Researcher: The target is a bacterial NADAR family protein.

Target sequence: MGTSALEDRWWRTVEHYFQAMKFYDEDYRERIRSCGKPKEAKALGMTRKIPLRADWEDVKNTIMLDAVRCKFMTHEVPRKLLISTGTAHIAENAPMDAYWGIGPDGAGLNRLGEILMQVRDQLQTD

Starting minibinder: EKKEKEKLKKENKKLTKEIRKEIKKIKDKEDRENLLSQFDKFVEENKDGDEEFAKEFYKFLLILLKAIAQSNKNKSGTLVIPVPFLI

A model of the two together, with the target as the first chain:
């Protein structure tokens, strides 16, 4: 990700931002934001020791959209590469994730692929 | 800690070489030269910065470049992005 445009703080990756936004606890958000690797951020985000924000399931798609849009708006090389895919369908091949990806049988919701296509269209119309 | 930082810098040098190699495969000369120029600018701007950010950003670029190349070969019109992590 590499931007300070979200929450007035610098985020190393989309994963760091996505996992931190699961919580309202500011100290825990900072612990996630400051860790080195996205794998570590994911592990911290899967805790059961800190209360999940009550509206998480209602906002998680918007949080992902905002993060992805910000990343591609901030960085010219990935922005141009995404635009270069034209109108191609985008699928995340995530065998263990039927929500964000296409899942083990290809029938998953592919929400990340949908977000990428939405951001691609937005970058072209503005 | 000093050893980890030097290891990261070495990995990032290797990743940037791979990225340039993938960009050089782009057939359109104007697109290829423009992407190389913008990539070189990014590398220069980040050479003394957060090496963990740079590593994850370069891994993300390689995934994207390789996915585009594979989509073009298959003539399927579908871009397939692999997952070890969210971009």
């Amino acid at each position: 990700m590499g931007t300070s445009a979200l929450e007035d703080r610098w985020w190393r990756t989309v994963e760091h931002y996505f996992q931190a936004m699961k919580f309202y606890d500011e100290d825990y958000r900072e612990r996630i934001r400051s860790c080195g690797k996205p794998k570590e951020a994911k592990a911290l985000g899967m805790t059961r020791k800190i209360p999940l924000r009550a509206d998480w399931e209602d906002v998680k798609n918007t949080i992902m959209l905002d993060a992805v849009r910000c990343k591609f708006m901030t960085h010219e090389v990935p922005r141009k590469l995404l635009i270069s895919t034209g109108t191609a369908h985008i699928a995340e091949n995530a065998p263990m994730d039927a929500y964000w990806g296409i899942g083990p049988d290809g029938a998953g919701l592919n929400r990340l692929g949908e977000i990428l296509m939405q951001v691609r269209d937005q970058l072209q119309t503005d | 800690e000093k050893k980890e930082k030097e290891k990261l810098k070495k990995e990032n040098k290797k990743l940037t070489k791979e990225i340039r190699k993938e960009i050089k495969k782009i057939k359109d000369k104007e697109d290829r030269e423009n992407l190389l120029s913008q990539f070189d600018k990014f590398v220069e701007e980040n050479k003394d910065g957060d090496e963990e950010f740079a590593k994850e950003f370069y891994k993300f670029l390689l995934i994207l470049l390789k996915a585009i190349a594979q989509s073009n070969k298959n003539k399927s019109g579908t871009l397939v992005i692999p997952v070890p992590f969210l971009i």

Modeller: Nothing here has been measured; all structures and outcomes are computed predictions.

Researcher: Binder I81, in the strand, packs against target I90 and makes backbone hydrogen bonds to A91 and N93. Is I to L at position 81 likely to strengthen binding?

Modeller: Yes, likely, and this variant becomes the template. Leucine keeps those contacts, while binder G77 loses its backbone bond to target H89. Leucine's branching may fit better beside I90, but the contacts don't explain the gain.

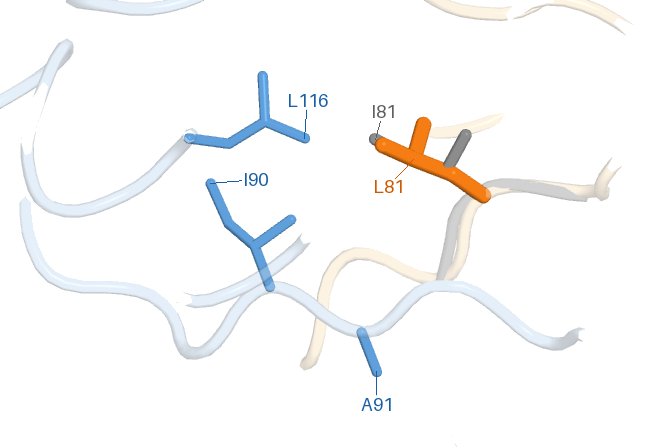
I to L at position 81 beside target I90, A91 and L116, with the old side chain gray, the new one orange and target residues blue. The close-ups each come from a single predicted structure, whose polar contacts are dashed; the text goes by what most predictions agree on, which may be fewer bonds.

Researcher: That leucine now rests on target I90. Does L to F at position 81 loosen the binder's hold?

Modeller: Yes, the predicted hold is reduced, so leucine stays. Phenylalanine keeps the same contacts and also reaches target L116, and binder G77 regains its bond. The rigid ring may be too bulky where the strands pair.

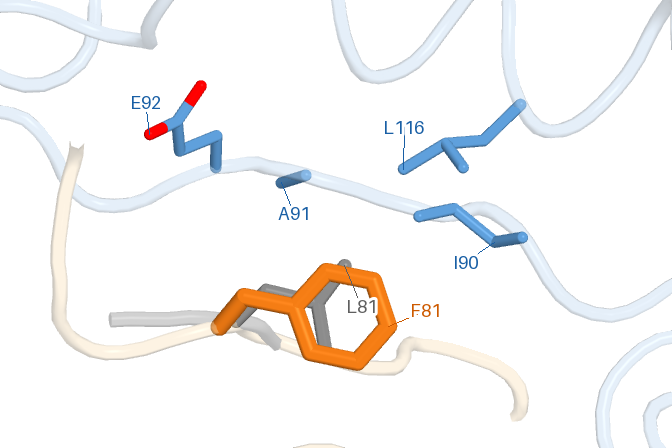
L to F at position 81, with target I90, A91, E92 and L116.

Researcher: Binder F57, in the third helix, packs against target H75 and P78. Is the variant with F to W at position 57 a stronger binder?

Modeller: No, it is predicted to be far weaker. Tryptophan touches the same residues and the binder's tail gains contacts, but binder F53, E56 and T78 lose target W10, T13 and H89, respectively. The larger ring probably disturbs how the helix sits.

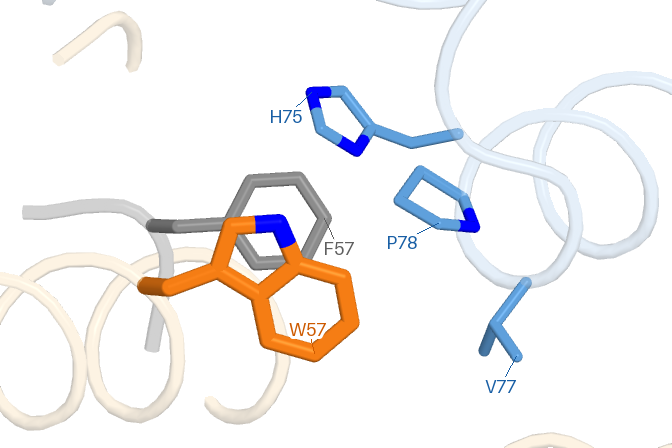
F to W at position 57, with target H75, V77 and P78.

Researcher: The template still has F57 against target H75 and P78. Is the binder worse after F to L at position 57?

Modeller: Yes, much worse in the prediction. Leucine keeps H75 but loses P78, and new contacts elsewhere don't compensate. With both a larger and a smaller side chain faring badly, the site seems to need phenylalanine's size and flat shape.

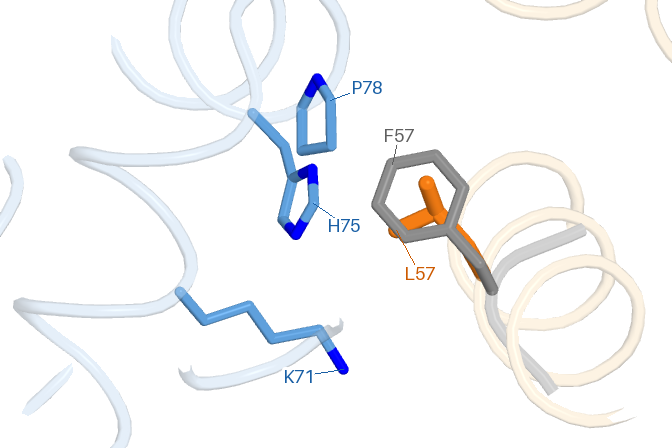
F to L at position 57, with target K71, H75 and P78.

Researcher: Further along that helix, binder L65 touches target L81. In which direction does L to F at position 65 push binding?

Modeller: Downward, according to the model. Phenylalanine still meets target L81, and binder I87 gains a backbone hydrogen bond to target K71. The ring finds no new partner, so its bulk may simply be harder to accommodate.

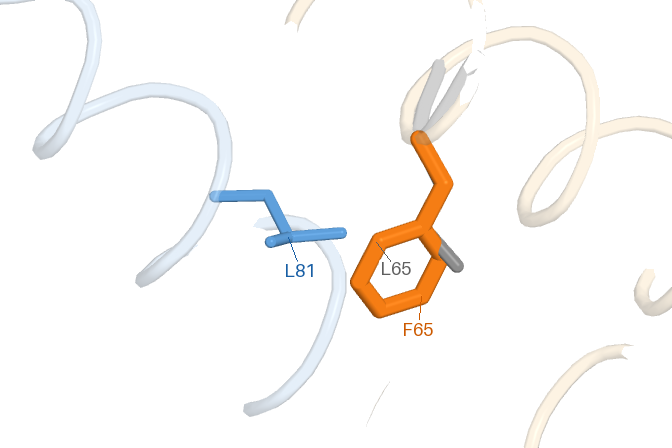
L to F at position 65, with target L81.

Researcher: Binder P82, just past the strand, only grazes target N93. Is P to D at position 82 likely to strengthen binding?

Modeller: No, it probably weakens it. Aspartate hydrogen bonds to N93, and some contacts appear elsewhere, but binder V83 loses target A94. Proline restricts the backbone, and holding this loop in shape may be worth more than the new bond.

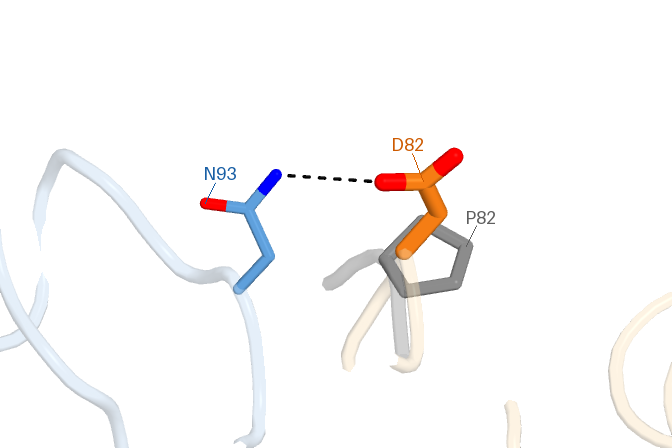
P to D at position 82, with target N93.

Researcher: Binder T16, in the first helix, has no lasting contact with the target. Does T to A at position 16 reduce the hold?

Modeller: No, the predicted hold is about the same, and the template keeps threonine. Alanine makes no steady contact either, which probably explains the indifference. Binder G77 regains its bond to target H89 without evident benefit.

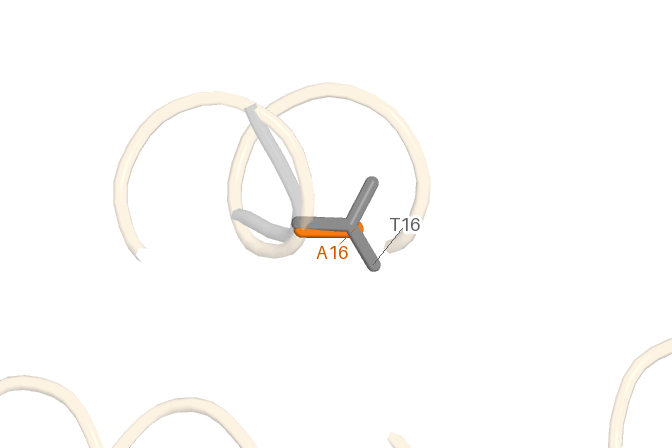
T to A at position 16, with no target residue near enough to draw.

Researcher: Binder N34, in the second helix, hydrogen bonds to target K80. Does N to Q at position 34 give a stronger binder?

Modeller: No, it is expected to bind about as well, so the mutation isn't kept. Glutamine preserves the bond and packs against K80, and binder D31 forms a salt bridge with that lysine. Such polar contacts compete with water, which may leave little net gain.

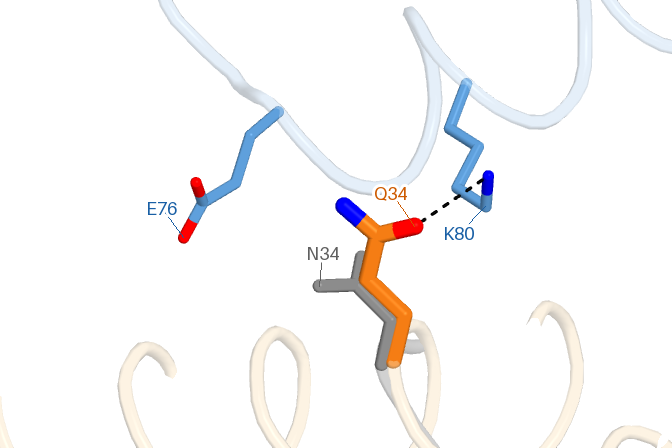
N to Q at position 34, with target E76 and K80.

Researcher: Binder G77, in the loop before the strand, just brushes target A88 and H89. Is the binder worse after G to Q at position 77?

Modeller: No, predicted binding is about the same, and glycine stays. Glutamine bonds to H89 backbone to backbone, as glycine does in some other variants. Its side chain finds no partner, so it probably adds little.

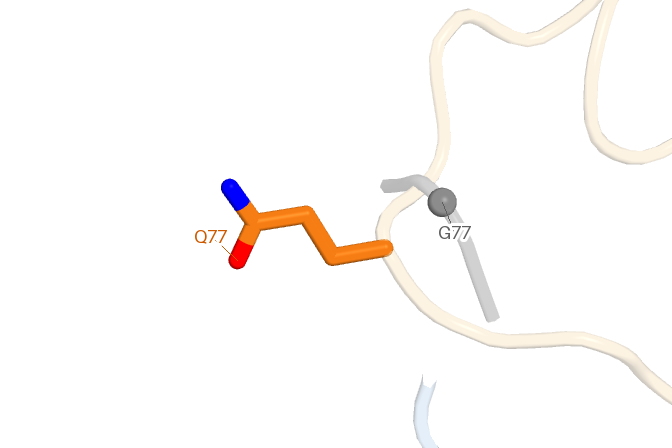
G to Q at position 77, with no target residue close enough to show.

Researcher: Binder L64, in the third helix, packs against target P78 and L81. Which way does L to Y at position 64 push binding?

Modeller: Steeply downward in the prediction. Tyrosine touches target F72, L81 and L82 but loses P78, while binder F53 and T78 lose target W10 and H89. A long ring with a polar hydroxyl probably fits poorly in this hydrophobic patch.

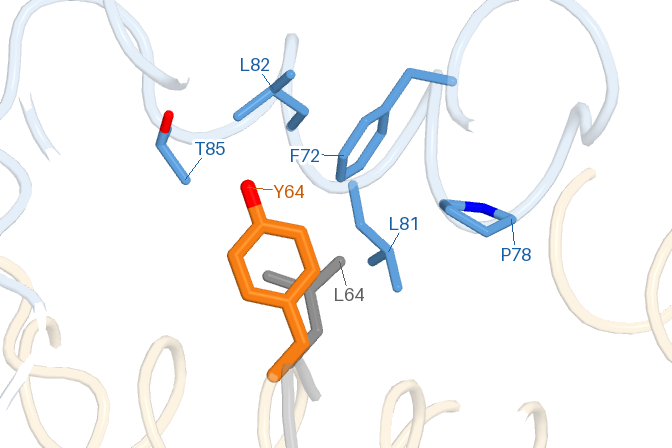
L to Y at position 64, with target F72, P78, L81, L82 and T85.

Researcher: Binder F42, in the second helix, makes only glancing contact with target H75. Is F to S at position 42 likely to strengthen binding?

Modeller: No, it probably weakens it. Serine has no steady target contact, and binder F53 and E56 lose target W10 and T13. That suggests the phenylalanine supports the neighbouring binding helix from within the binder.

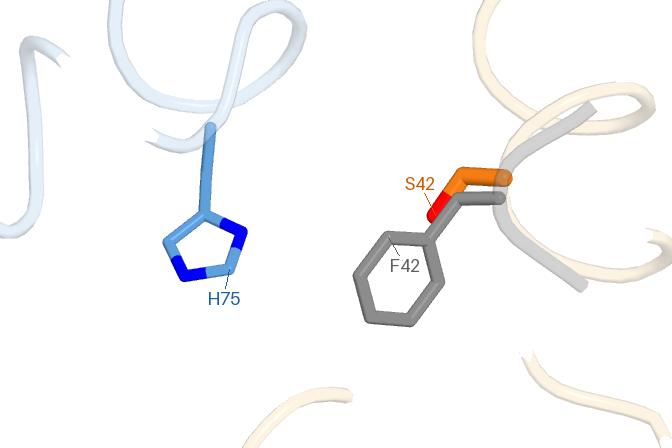
F to S at position 42, with target H75.

Researcher: Binder F53 lies against target G2, W10 and R12. Does F to K at position 53 loosen the hold?

Modeller: Yes, the computed hold is greatly reduced. Lysine gives up those partners and instead touches and hydrogen bonds to target T3. A flat ring likely suits the tryptophan and arginine, whereas lysine offers less packing surface and brings positive charge near R12.

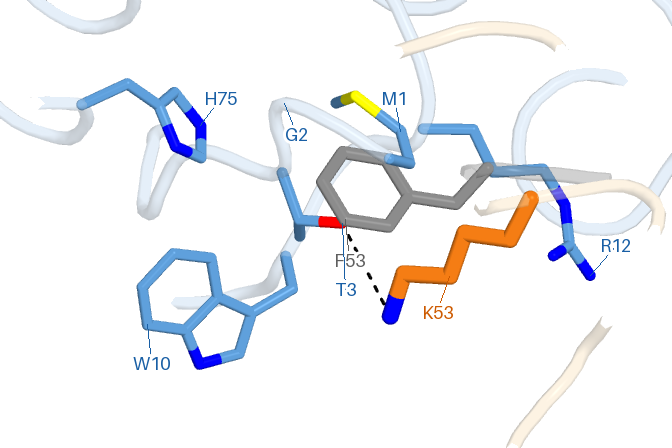
F to K at position 53, with target M1, G2, T3, W10, R12 and H75.

Researcher: Back at binder G77, which skims target A88 and H89, is the variant with G to E at position 77 a stronger binder?

Modeller: No, it is predicted to bind about as well, and the template is unchanged. Like glutamine, glutamate bonds to H89 only through the backbone, so the side chain seems to matter little, even when charged.

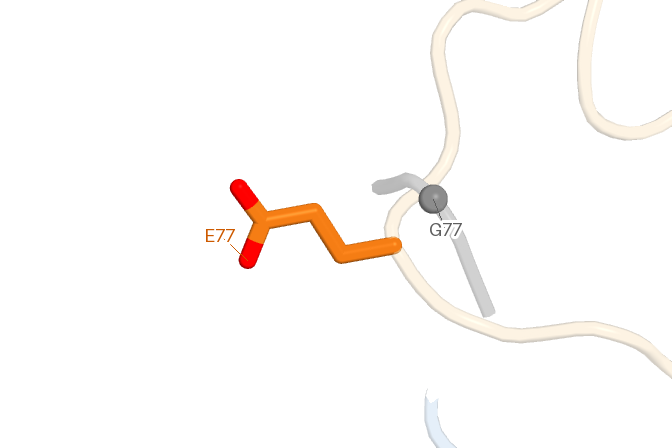
G to E at position 77, with no target residue near enough to draw.

Researcher: Binder L86, in the tail, packs against target L112. Is the binder worse after L to V at position 86?

Modeller: No, it is predicted to bind better, and this becomes the template. Valine leaves L112 for target T13 and P38, while binder F57 and I87 both gain packing against target K71. The shorter, branched side chain may let the tail settle into a better position.

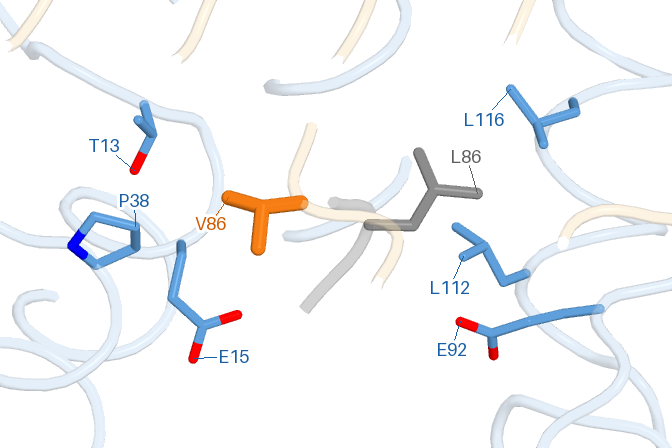
L to V at position 86, with target T13, E15, P38, E92, L112 and L116.

Researcher: In this template, binder P82 still hardly meets target N93. In which direction does P to N at position 82 push binding?

Modeller: Downward in the model, so proline stays. Asparagine only brushes target E92 and N93. Binder V80 and V83 gain contacts, but binder F57 and I87 lose their packing on target K71. Since aspartate also fared worse, losing proline's rigidity is a likelier cause than charge.

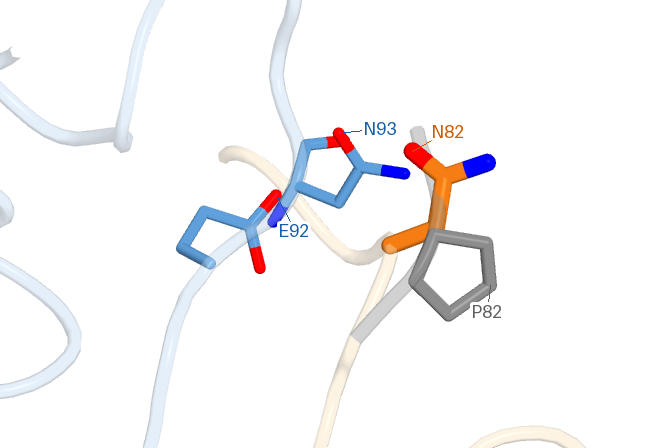
P to N at position 82, with target E92 and N93.

Researcher: Binder E56, in the third helix, packs against target T13 and P38. Is E to Y at position 56 likely to strengthen binding?

Modeller: No, it is probably neutral, and glutamate stays. Tyrosine keeps P38 and trades T13 for target K37. Binder E52 loses its salt bridge to K37, and binder I87 packs on target V68 instead of K71. The gains and losses may roughly cancel.

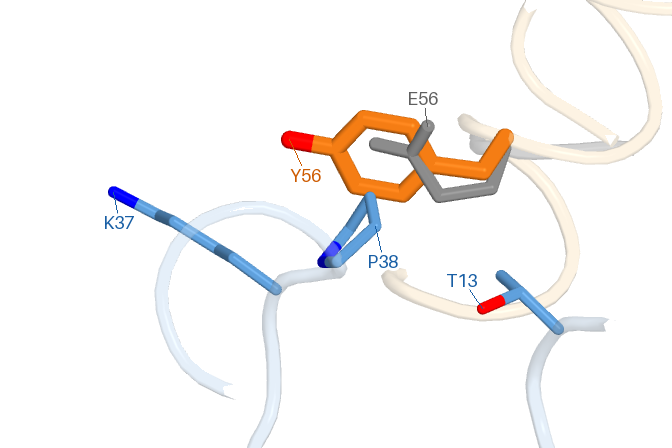
E to Y at position 56, with target T13, K37 and P38.

Researcher: Which design comes out best overall?

Modeller: The one carrying I to L at position 81 and L to V at position 86. It is predicted to bind better than the starting design, with a confidently modelled interface.

Final sequence: EKKEKEKLKKENKKLTKEIRKEIKKIKDKEDRENLLSQFDKFVEENKDGDEEFAKEFYKFLLILLKAIAQSNKNKSGTLVLPVPFVI

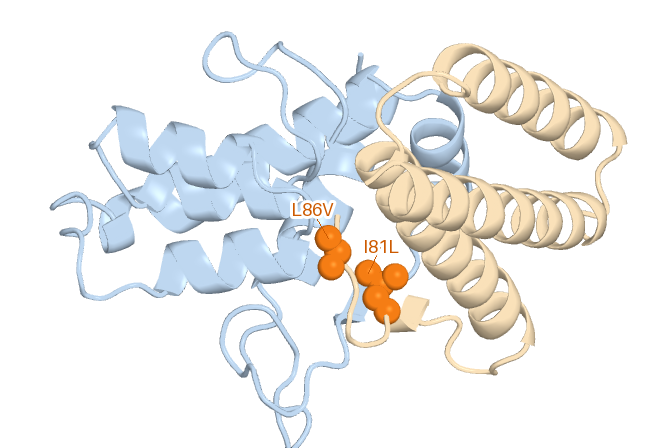
The final complex, with the target pale blue, the binder pale orange and the side chains at mutated positions 81 and 86 as orange spheres.

Researcher: What does this target want from a binder?

Modeller: The predictions favor a closely fitted hydrophobic helix face. Binder F53 covers target G2, W10 and R12, while binder F57, F60, L61, L64, L65 and I68 line the target surface from K71 to T85. Phenylalanine is preferred at 53 and 57, and leucine at 64 and 65, with binder F42 apparently bracing the helix.

They also favor a strand whose backbone pairs with target H89, A91 and N93, with leucine at binder position 81 against target I90. Beyond it, they prefer proline at 82 and a compact valine at 86 against target T13 and P38. Binder positions 16, 34, 56 and 77 tolerate the mutations tried.

The predictions argue against larger rings at binder positions 57, 64, 65 and 81, against removing the rings at 42, 53 and 57, and against trading P82 for a polar residue. Extra contacts alone are a poor guide here, and fit appears to count for more.